# Antibody Fv variants against a Pseudomonas antirepressor domain protein

The target is the antirepressor protein C-terminal domain-containing protein from Pseudomonas.

Target sequence (residues cited without a prefix): MNRTVKEAAQVLGIAESKLRDHLRSIKALNRDGTLAARHIGGGKLFMDSRVTTPERLGIRKHYAVLKVTEAGIDWLAKQLGIEIKEIPQKDSAA

Starting Fv (heavy chain H: and light chain L:, each numbered sequentially): VH: QVQLVQSGAEVKKPGASVKVSCKAFGYTLTYGYVHWVRQAPGQGLEWVGWINMAMGNTNYAQKFQGRVTMTRDTSISTAYMELSRLRSDDTAVYYCARYNWRLGAFDIWGQGTMVTVSS VL: DIQMTQSPSSVSASVGDRVTIACRASESISNDLNWYQQRPGKAPQLLIYAASNLHSGVPSRFSGSGSGTDFTLTINSLQPEDFATYYCQQHVDMRATFGGGTKLEIK

All structures and changes in binding described here are computational predictions, not measurements.

## 1. H:Asn52Ile

In the starting design, H:Asn52 of CDR-H2 hydrogen-bonds to the backbone of Gln79. With isoleucine, predicted binding is greatly improved, and the candidate becomes the incumbent. H:Ile52 only grazes His22, Ile26 and Gln79, and hydrogen bonds from H:Tyr33 to Ser25 and from H:Arg102 to Glu83 disappear. A nonpolar residue may be easier to bury here, but the contacts do not explain so large a gain.

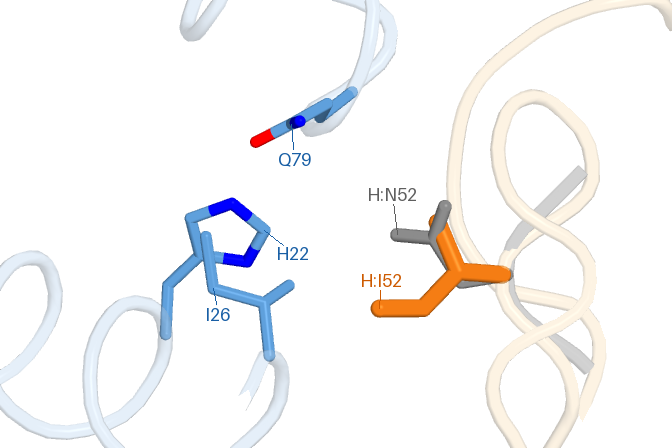
H:Asn52Ile with His22, Ile26 and Gln79, showing the old side chain in gray, the new in orange and target residues in blue. Here and below, any dashes link polar atoms that lie close in one sampled model; the description keeps to bonds found in a majority of the models.

## 2. H:Tyr33Gln

Glutamine replaces H:Tyr33 of CDR-H1, which rests against the helical residue His22 and hydrogen-bonds to it. This candidate is expected to be a much weaker binder. It has no reliably predicted placement on the target, suggesting that a flexible amide cannot stand in for the phenol ring.

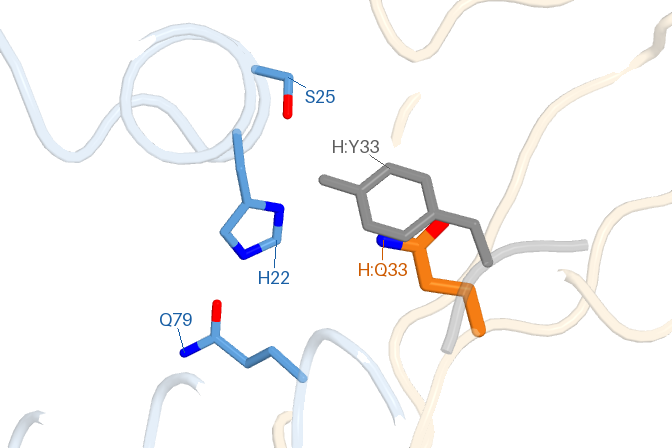
H:Tyr33Gln with His22, Ser25 and Gln79.

## 3. H:Met55Tyr

H:Met55 of CDR-H2 lies against Ile26 and Gln79. Substituting tyrosine reduces predicted binding. The ring contacts Trp75, Lys78 and Gln79. Despite some gains elsewhere, hydrogen bonds from H:Gly32, H:Arg102 and L:His91 are lost, and L:Asp32 approaches the like-charged Asp21. The bulky ring probably shifts the whole Fv.

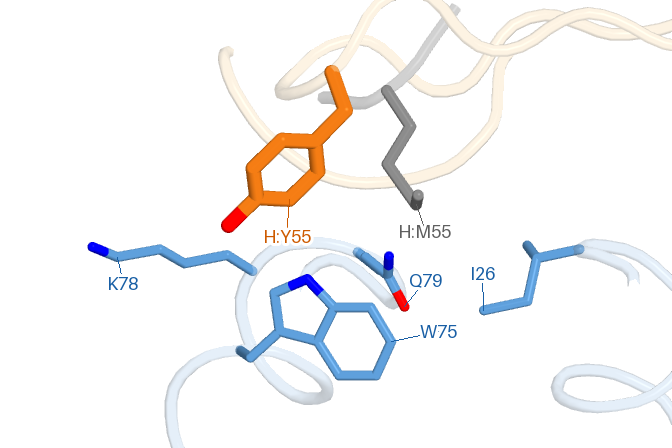
H:Met55Tyr with Ile26, Trp75, Lys78 and Gln79.

## 4. H:Ile52Pro

Proline replaces H:Ile52, which lightly touches His22, Ile26 and Gln79. Predicted binding is reduced, so isoleucine stays. Proline makes no persistent contact and H:Met55 loses its packing against Gln79, although H:Tyr33 and H:Arg102 gain interactions. The constrained backbone may reshape CDR-H2.

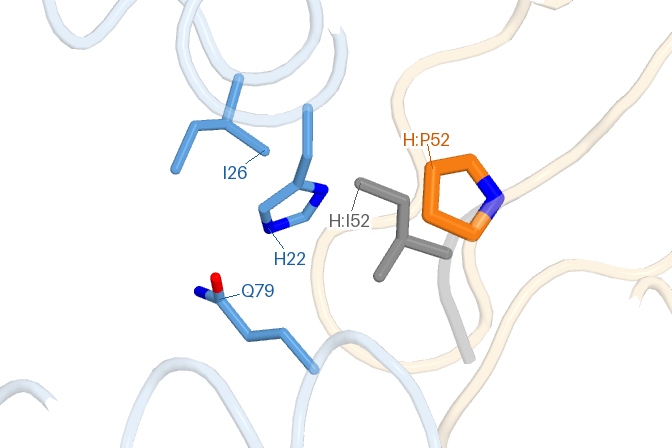
H:Ile52Pro with His22, Ile26 and Gln79.

## 5. H:Tyr33Phe

This substitution removes only the hydroxyl of H:Tyr33, the packing and hydrogen-bonding partner of His22. The result is expected to be a much weaker binder. Phenylalanine contacts His22, Gln79 and Leu80, and H:Ile52 settles against Gln79, but the hydrogen bond is gone. Extra packing apparently cannot compensate for it.

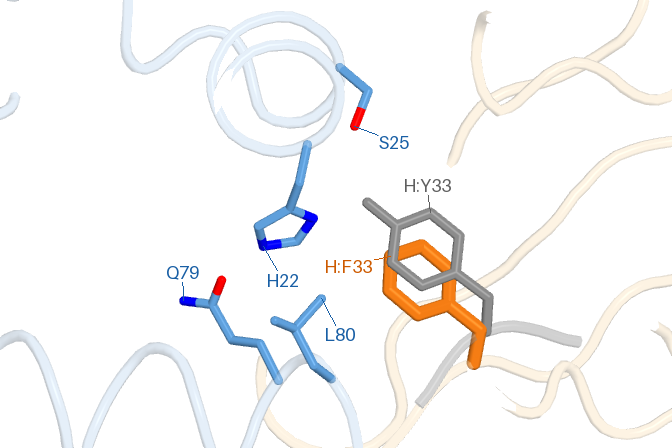
H:Tyr33Phe with His22, Ser25, Gln79 and Leu80.

## 6. H:Tyr33Asp

Aspartate takes the place of H:Tyr33, whose ring and hydroxyl both engage His22. Predicted binding is sharply reduced. The complex is too uncertain to assign contacts; a short, charged side chain probably reproduces neither the reach nor the surface of tyrosine.

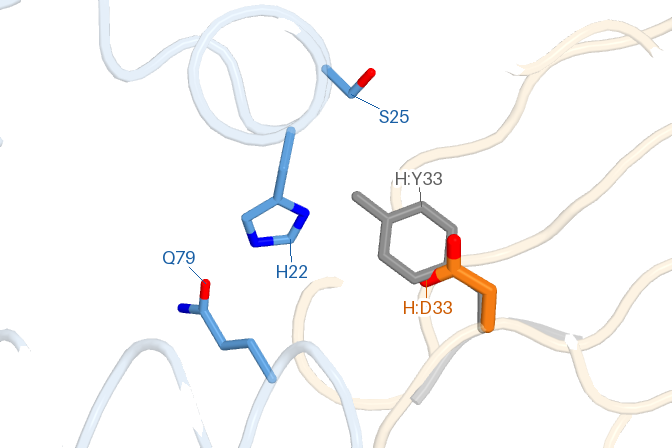
H:Tyr33Asp with His22, Ser25 and Gln79.

## 7. L:His91Asn

L:His91 of CDR-L3 hydrogen-bonds to Lys18 through both backbone and side chain. Asparagine improves predicted binding and is carried forward. Only the backbone bond remains, but the backbone of L:Val92 now also bonds to Lys18, and H:Arg102 meets Ile82. The smaller residue may let the loop's carbonyls gather around the lysine's positive charge.

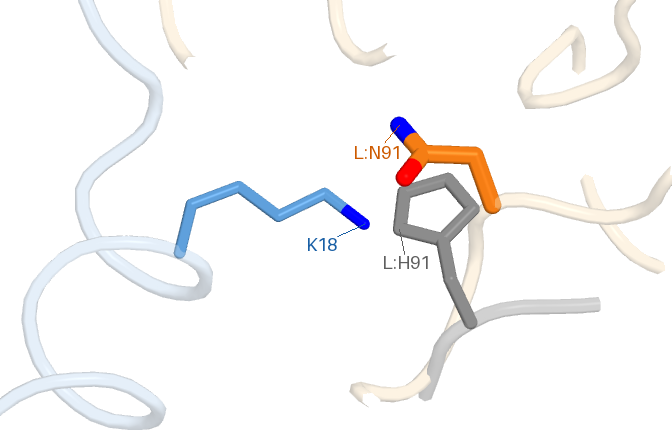
L:His91Asn with Lys18.

## 8. H:Gly32Leu

H:Gly32 of CDR-H1 forms main-chain hydrogen bonds with the backbones of Lys78 and Gln79. With leucine here, the candidate is expected to be a far weaker binder. Both bonds vanish, leucine merely brushes Gln79, and H:Ala54 loses its packing there. A side chain likely obstructs the close approach that glycine allows.

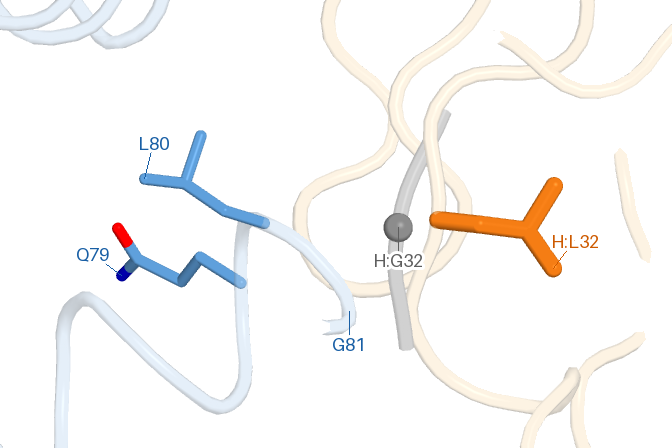
H:Gly32Leu with Gln79, Leu80 and Gly81.

## 9. H:Arg102Phe

In CDR-H3, H:Arg102 hydrogen-bonds to the Leu12 backbone and leans on Ile82. Predicted binding is reduced when phenylalanine replaces it. The ring makes only a glancing contact with Gly13. This site seems to suit a long hydrogen-bond donor able to reach backbone carbonyls.

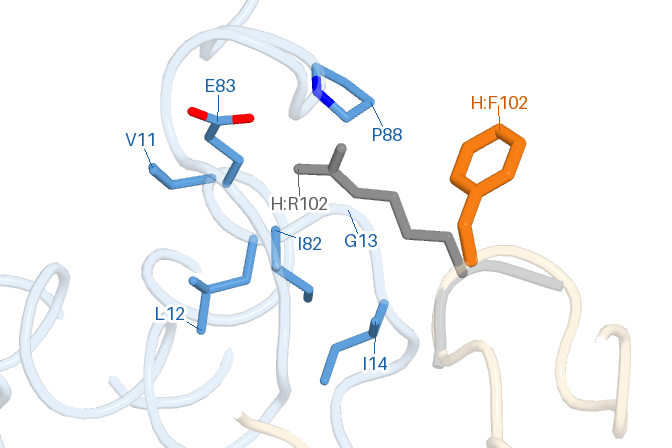
H:Arg102Phe with target residues including Leu12, Gly13, Ile82 and Glu83.

## 10. H:Met55Glu

Glutamate replaces H:Met55, which in the incumbent rests on Gln79. Predicted binding is essentially unchanged, and methionine is retained. Glutamate keeps the packing and adds a hydrogen bond to Gln79, a gain perhaps offset by the cost of removing water from its carboxylate.

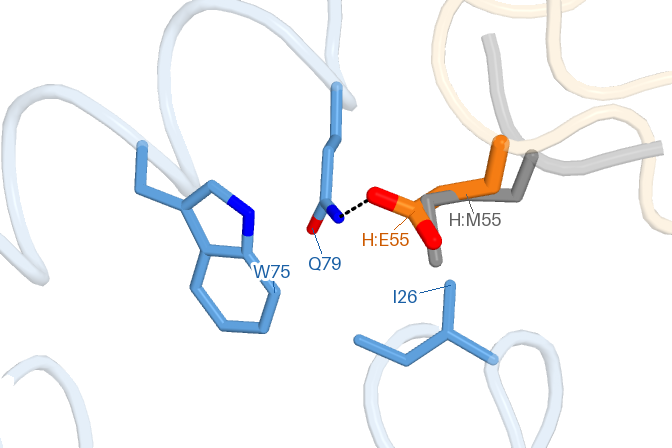
H:Met55Glu with Ile26, Trp75 and Gln79.

## 11. H:Tyr31Gln, H:Trp101Met and L:Asp32Gln

H:Tyr31 of CDR-H1 contacts Lys78; H:Trp101 of CDR-H3 spans Ile14, Lys18, His22 and Leu80; and L:Asp32 of CDR-L1 forms a salt bridge with Lys18. Together, the three substitutions greatly reduce predicted binding. H:Gln31 still contacts Lys78. H:Met101 reaches Ile14, Leu80 and Ile82 but not Lys18 or His22, and L:Gln32 scarcely meets Lys18. Losing the broad indole surface and losing the charge pair are both plausible causes, but their effects cannot be separated.

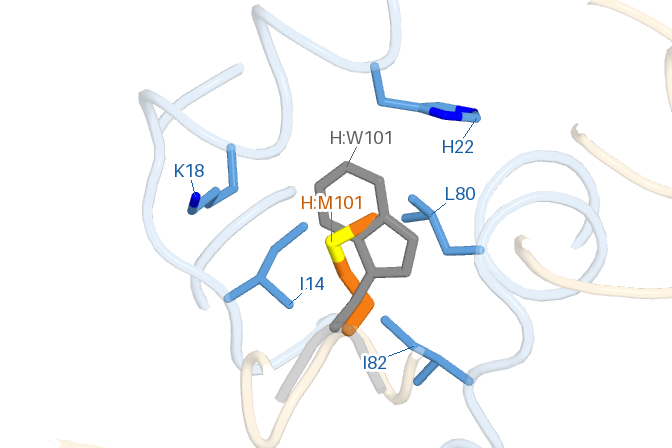
H:Trp101Met with Ile14, Lys18, His22, Leu80 and Ile82.

## 12. H:Leu29Ile, H:Tyr31Ile and L:Val92Lys

In CDR-H1, H:Leu29 has no lasting target contact and H:Tyr31 lies against Lys78; in CDR-L3, the L:Val92 backbone bonds to Lys18. The combined candidate is expected to be a stronger binder and becomes the incumbent. H:Ile29 packs against Gly81 and Ile82, while H:Ile31 skims Leu80 and Gly81. L:Lys92 lacks the backbone bond and sits loosely by Lys18 and Asp21. A repositioning of CDR-H1 toward the target's Gly81 loop may account for the gain, though no single substitution can be credited.

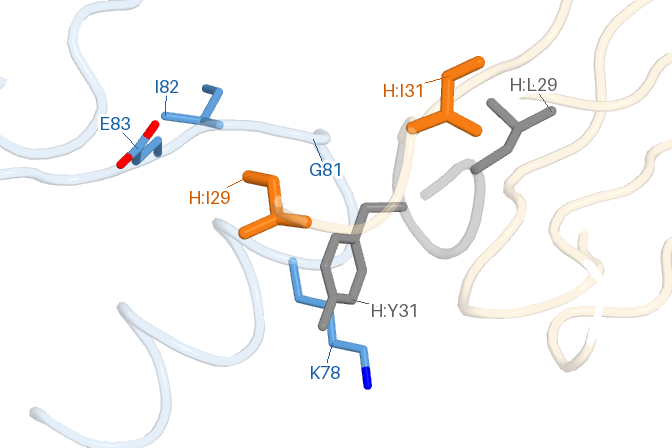
H:Tyr31Ile and H:Leu29Ile with Lys78, Gly81, Ile82 and Glu83.

## 13. H:Gly32Ile

H:Gly32 now lies in light contact with the stretch from Lys78 to Gly81. On substitution with isoleucine, predicted binding is greatly reduced. The new side chain presses against Gln79, Leu80 and Gly81, while H:Ala54 loses its packing on Gln79, as it does with leucine. The added bulk probably disturbs the seating of the neighboring CDR-H2.

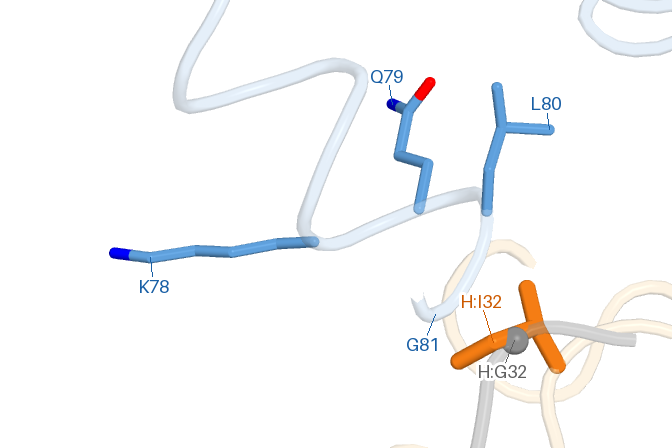
H:Gly32Ile with Lys78, Gln79, Leu80 and Gly81.

## 14. H:Tyr33Phe

The substitution of candidate 5 recurs on the current incumbent, where H:Tyr33 still packs and hydrogen-bonds with His22. This candidate is expected to be a weaker binder. Phenylalanine contacts His22 and Gln79 without the hydrogen bond. L:Lys92 gains a backbone bond to Lys18, but H:Trp50 and H:Asn57 lose their interactions with Ser25, as does H:Ala54 with Gln79. The hydroxyl appears to matter in both backgrounds.

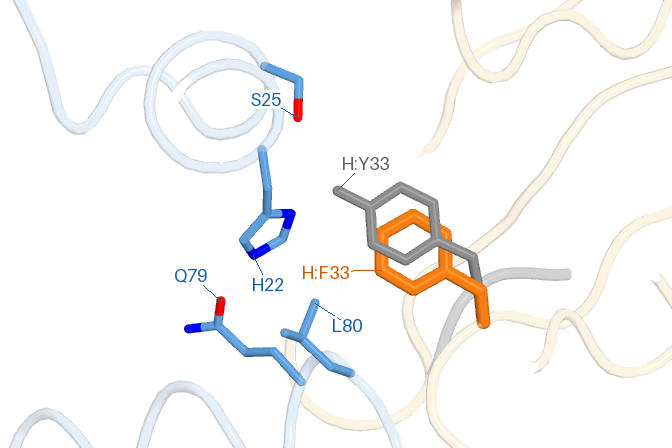
H:Tyr33Phe with His22, Ser25, Gln79 and Leu80.

## 15. H:Gly32Asn

Asparagine replaces H:Gly32, which loosely borders Lys78 through Gly81. Predicted binding is reduced. Asparagine lies against Gln79 and hydrogen-bonds to the Lys78 backbone. That bond may repay part of the cost of crowding, which would fit a smaller loss than with leucine or isoleucine.

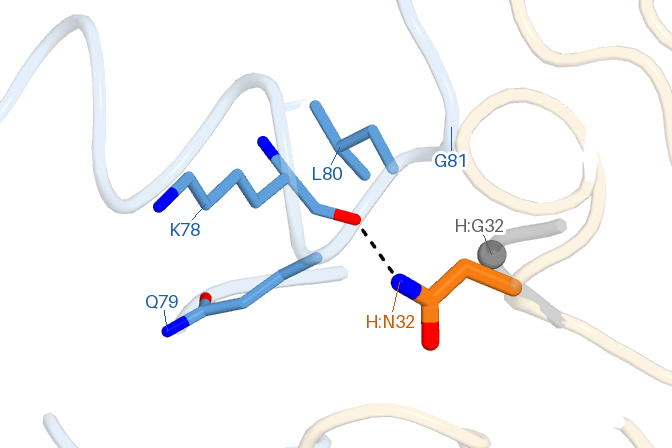
H:Gly32Asn with Lys78, Gln79, Leu80 and Gly81.

## 16. H:Thr30Trp

H:Thr30 of CDR-H1 makes marginal contact with Lys78 and Gly81. Tryptophan leaves predicted binding about the same, and the incumbent stands. The indole rests on Lys78, a contact perhaps too exposed to add much.

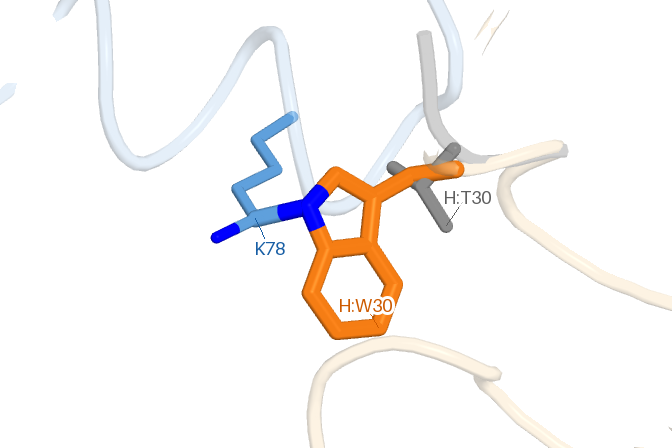
H:Thr30Trp with Lys78.

## The resulting design and the target's preferences

Candidate 12 is the best overall and is expected to be a much stronger binder than the start, with a confidently predicted interface. It carries H:Leu29Ile, H:Tyr31Ile, H:Asn52Ile, L:His91Asn and L:Val92Lys.

Final Fv: VH: QVQLVQSGAEVKKPGASVKVSCKAFGYTITIGYVHWVRQAPGQGLEWVGWIIMAMGNTNYAQKFQGRVTMTRDTSISTAYMELSRLRSDDTAVYYCARYNWRLGAFDIWGQGTMVTVSS VL: DIQMTQSPSSVSASVGDRVTIACRASESISNDLNWYQQRPGKAPQLLIYAASNLHSGVPSRFSGSGSGTDFTLTINSLQPEDFATYYCQQNKDMRATFGGGTKLEIK

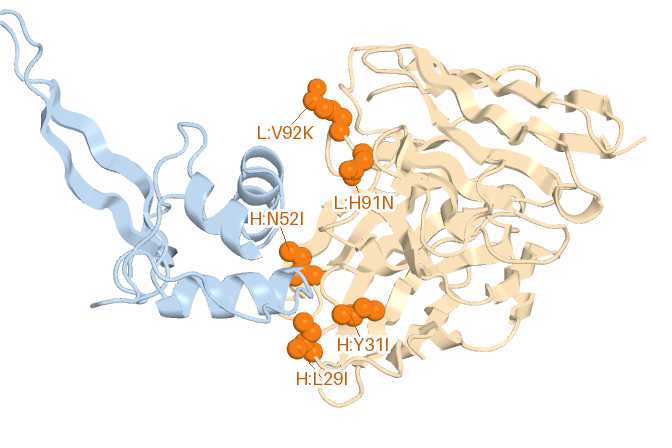
The final complex, with the target in pale blue, the binder in pale orange and side chains that differ from the start as orange spheres.

The predictions most clearly favor tyrosine at H:33, offering His22 both a ring and a hydroxyl, and glycine at H:32, where the loop passes close to Lys78 through Gly81. At H:52 they prefer isoleucine, which finally rests on Ser25, to asparagine or proline. Arginine suits H:102, where it bonds to the Leu12 and Glu83 backbones, and the compact asparagine suits L:91 beside Lys18.

Support for the broad aromatic H:Trp101, the L:Asp32 salt bridge to Lys18 and H:Ile29 against Gly81 and Ile82 comes only from combined substitutions. There is some latitude at H:55, which accepts methionine or glutamate, and at H:30, which accepts threonine or tryptophan.

The predictions disfavor adding a side chain at H:32, replacing H:Tyr33, and placing proline at H:52, tyrosine at H:55 or phenylalanine at H:102. They favor preserving the close fit and key hydrogen bonds over adding local packing at their expense.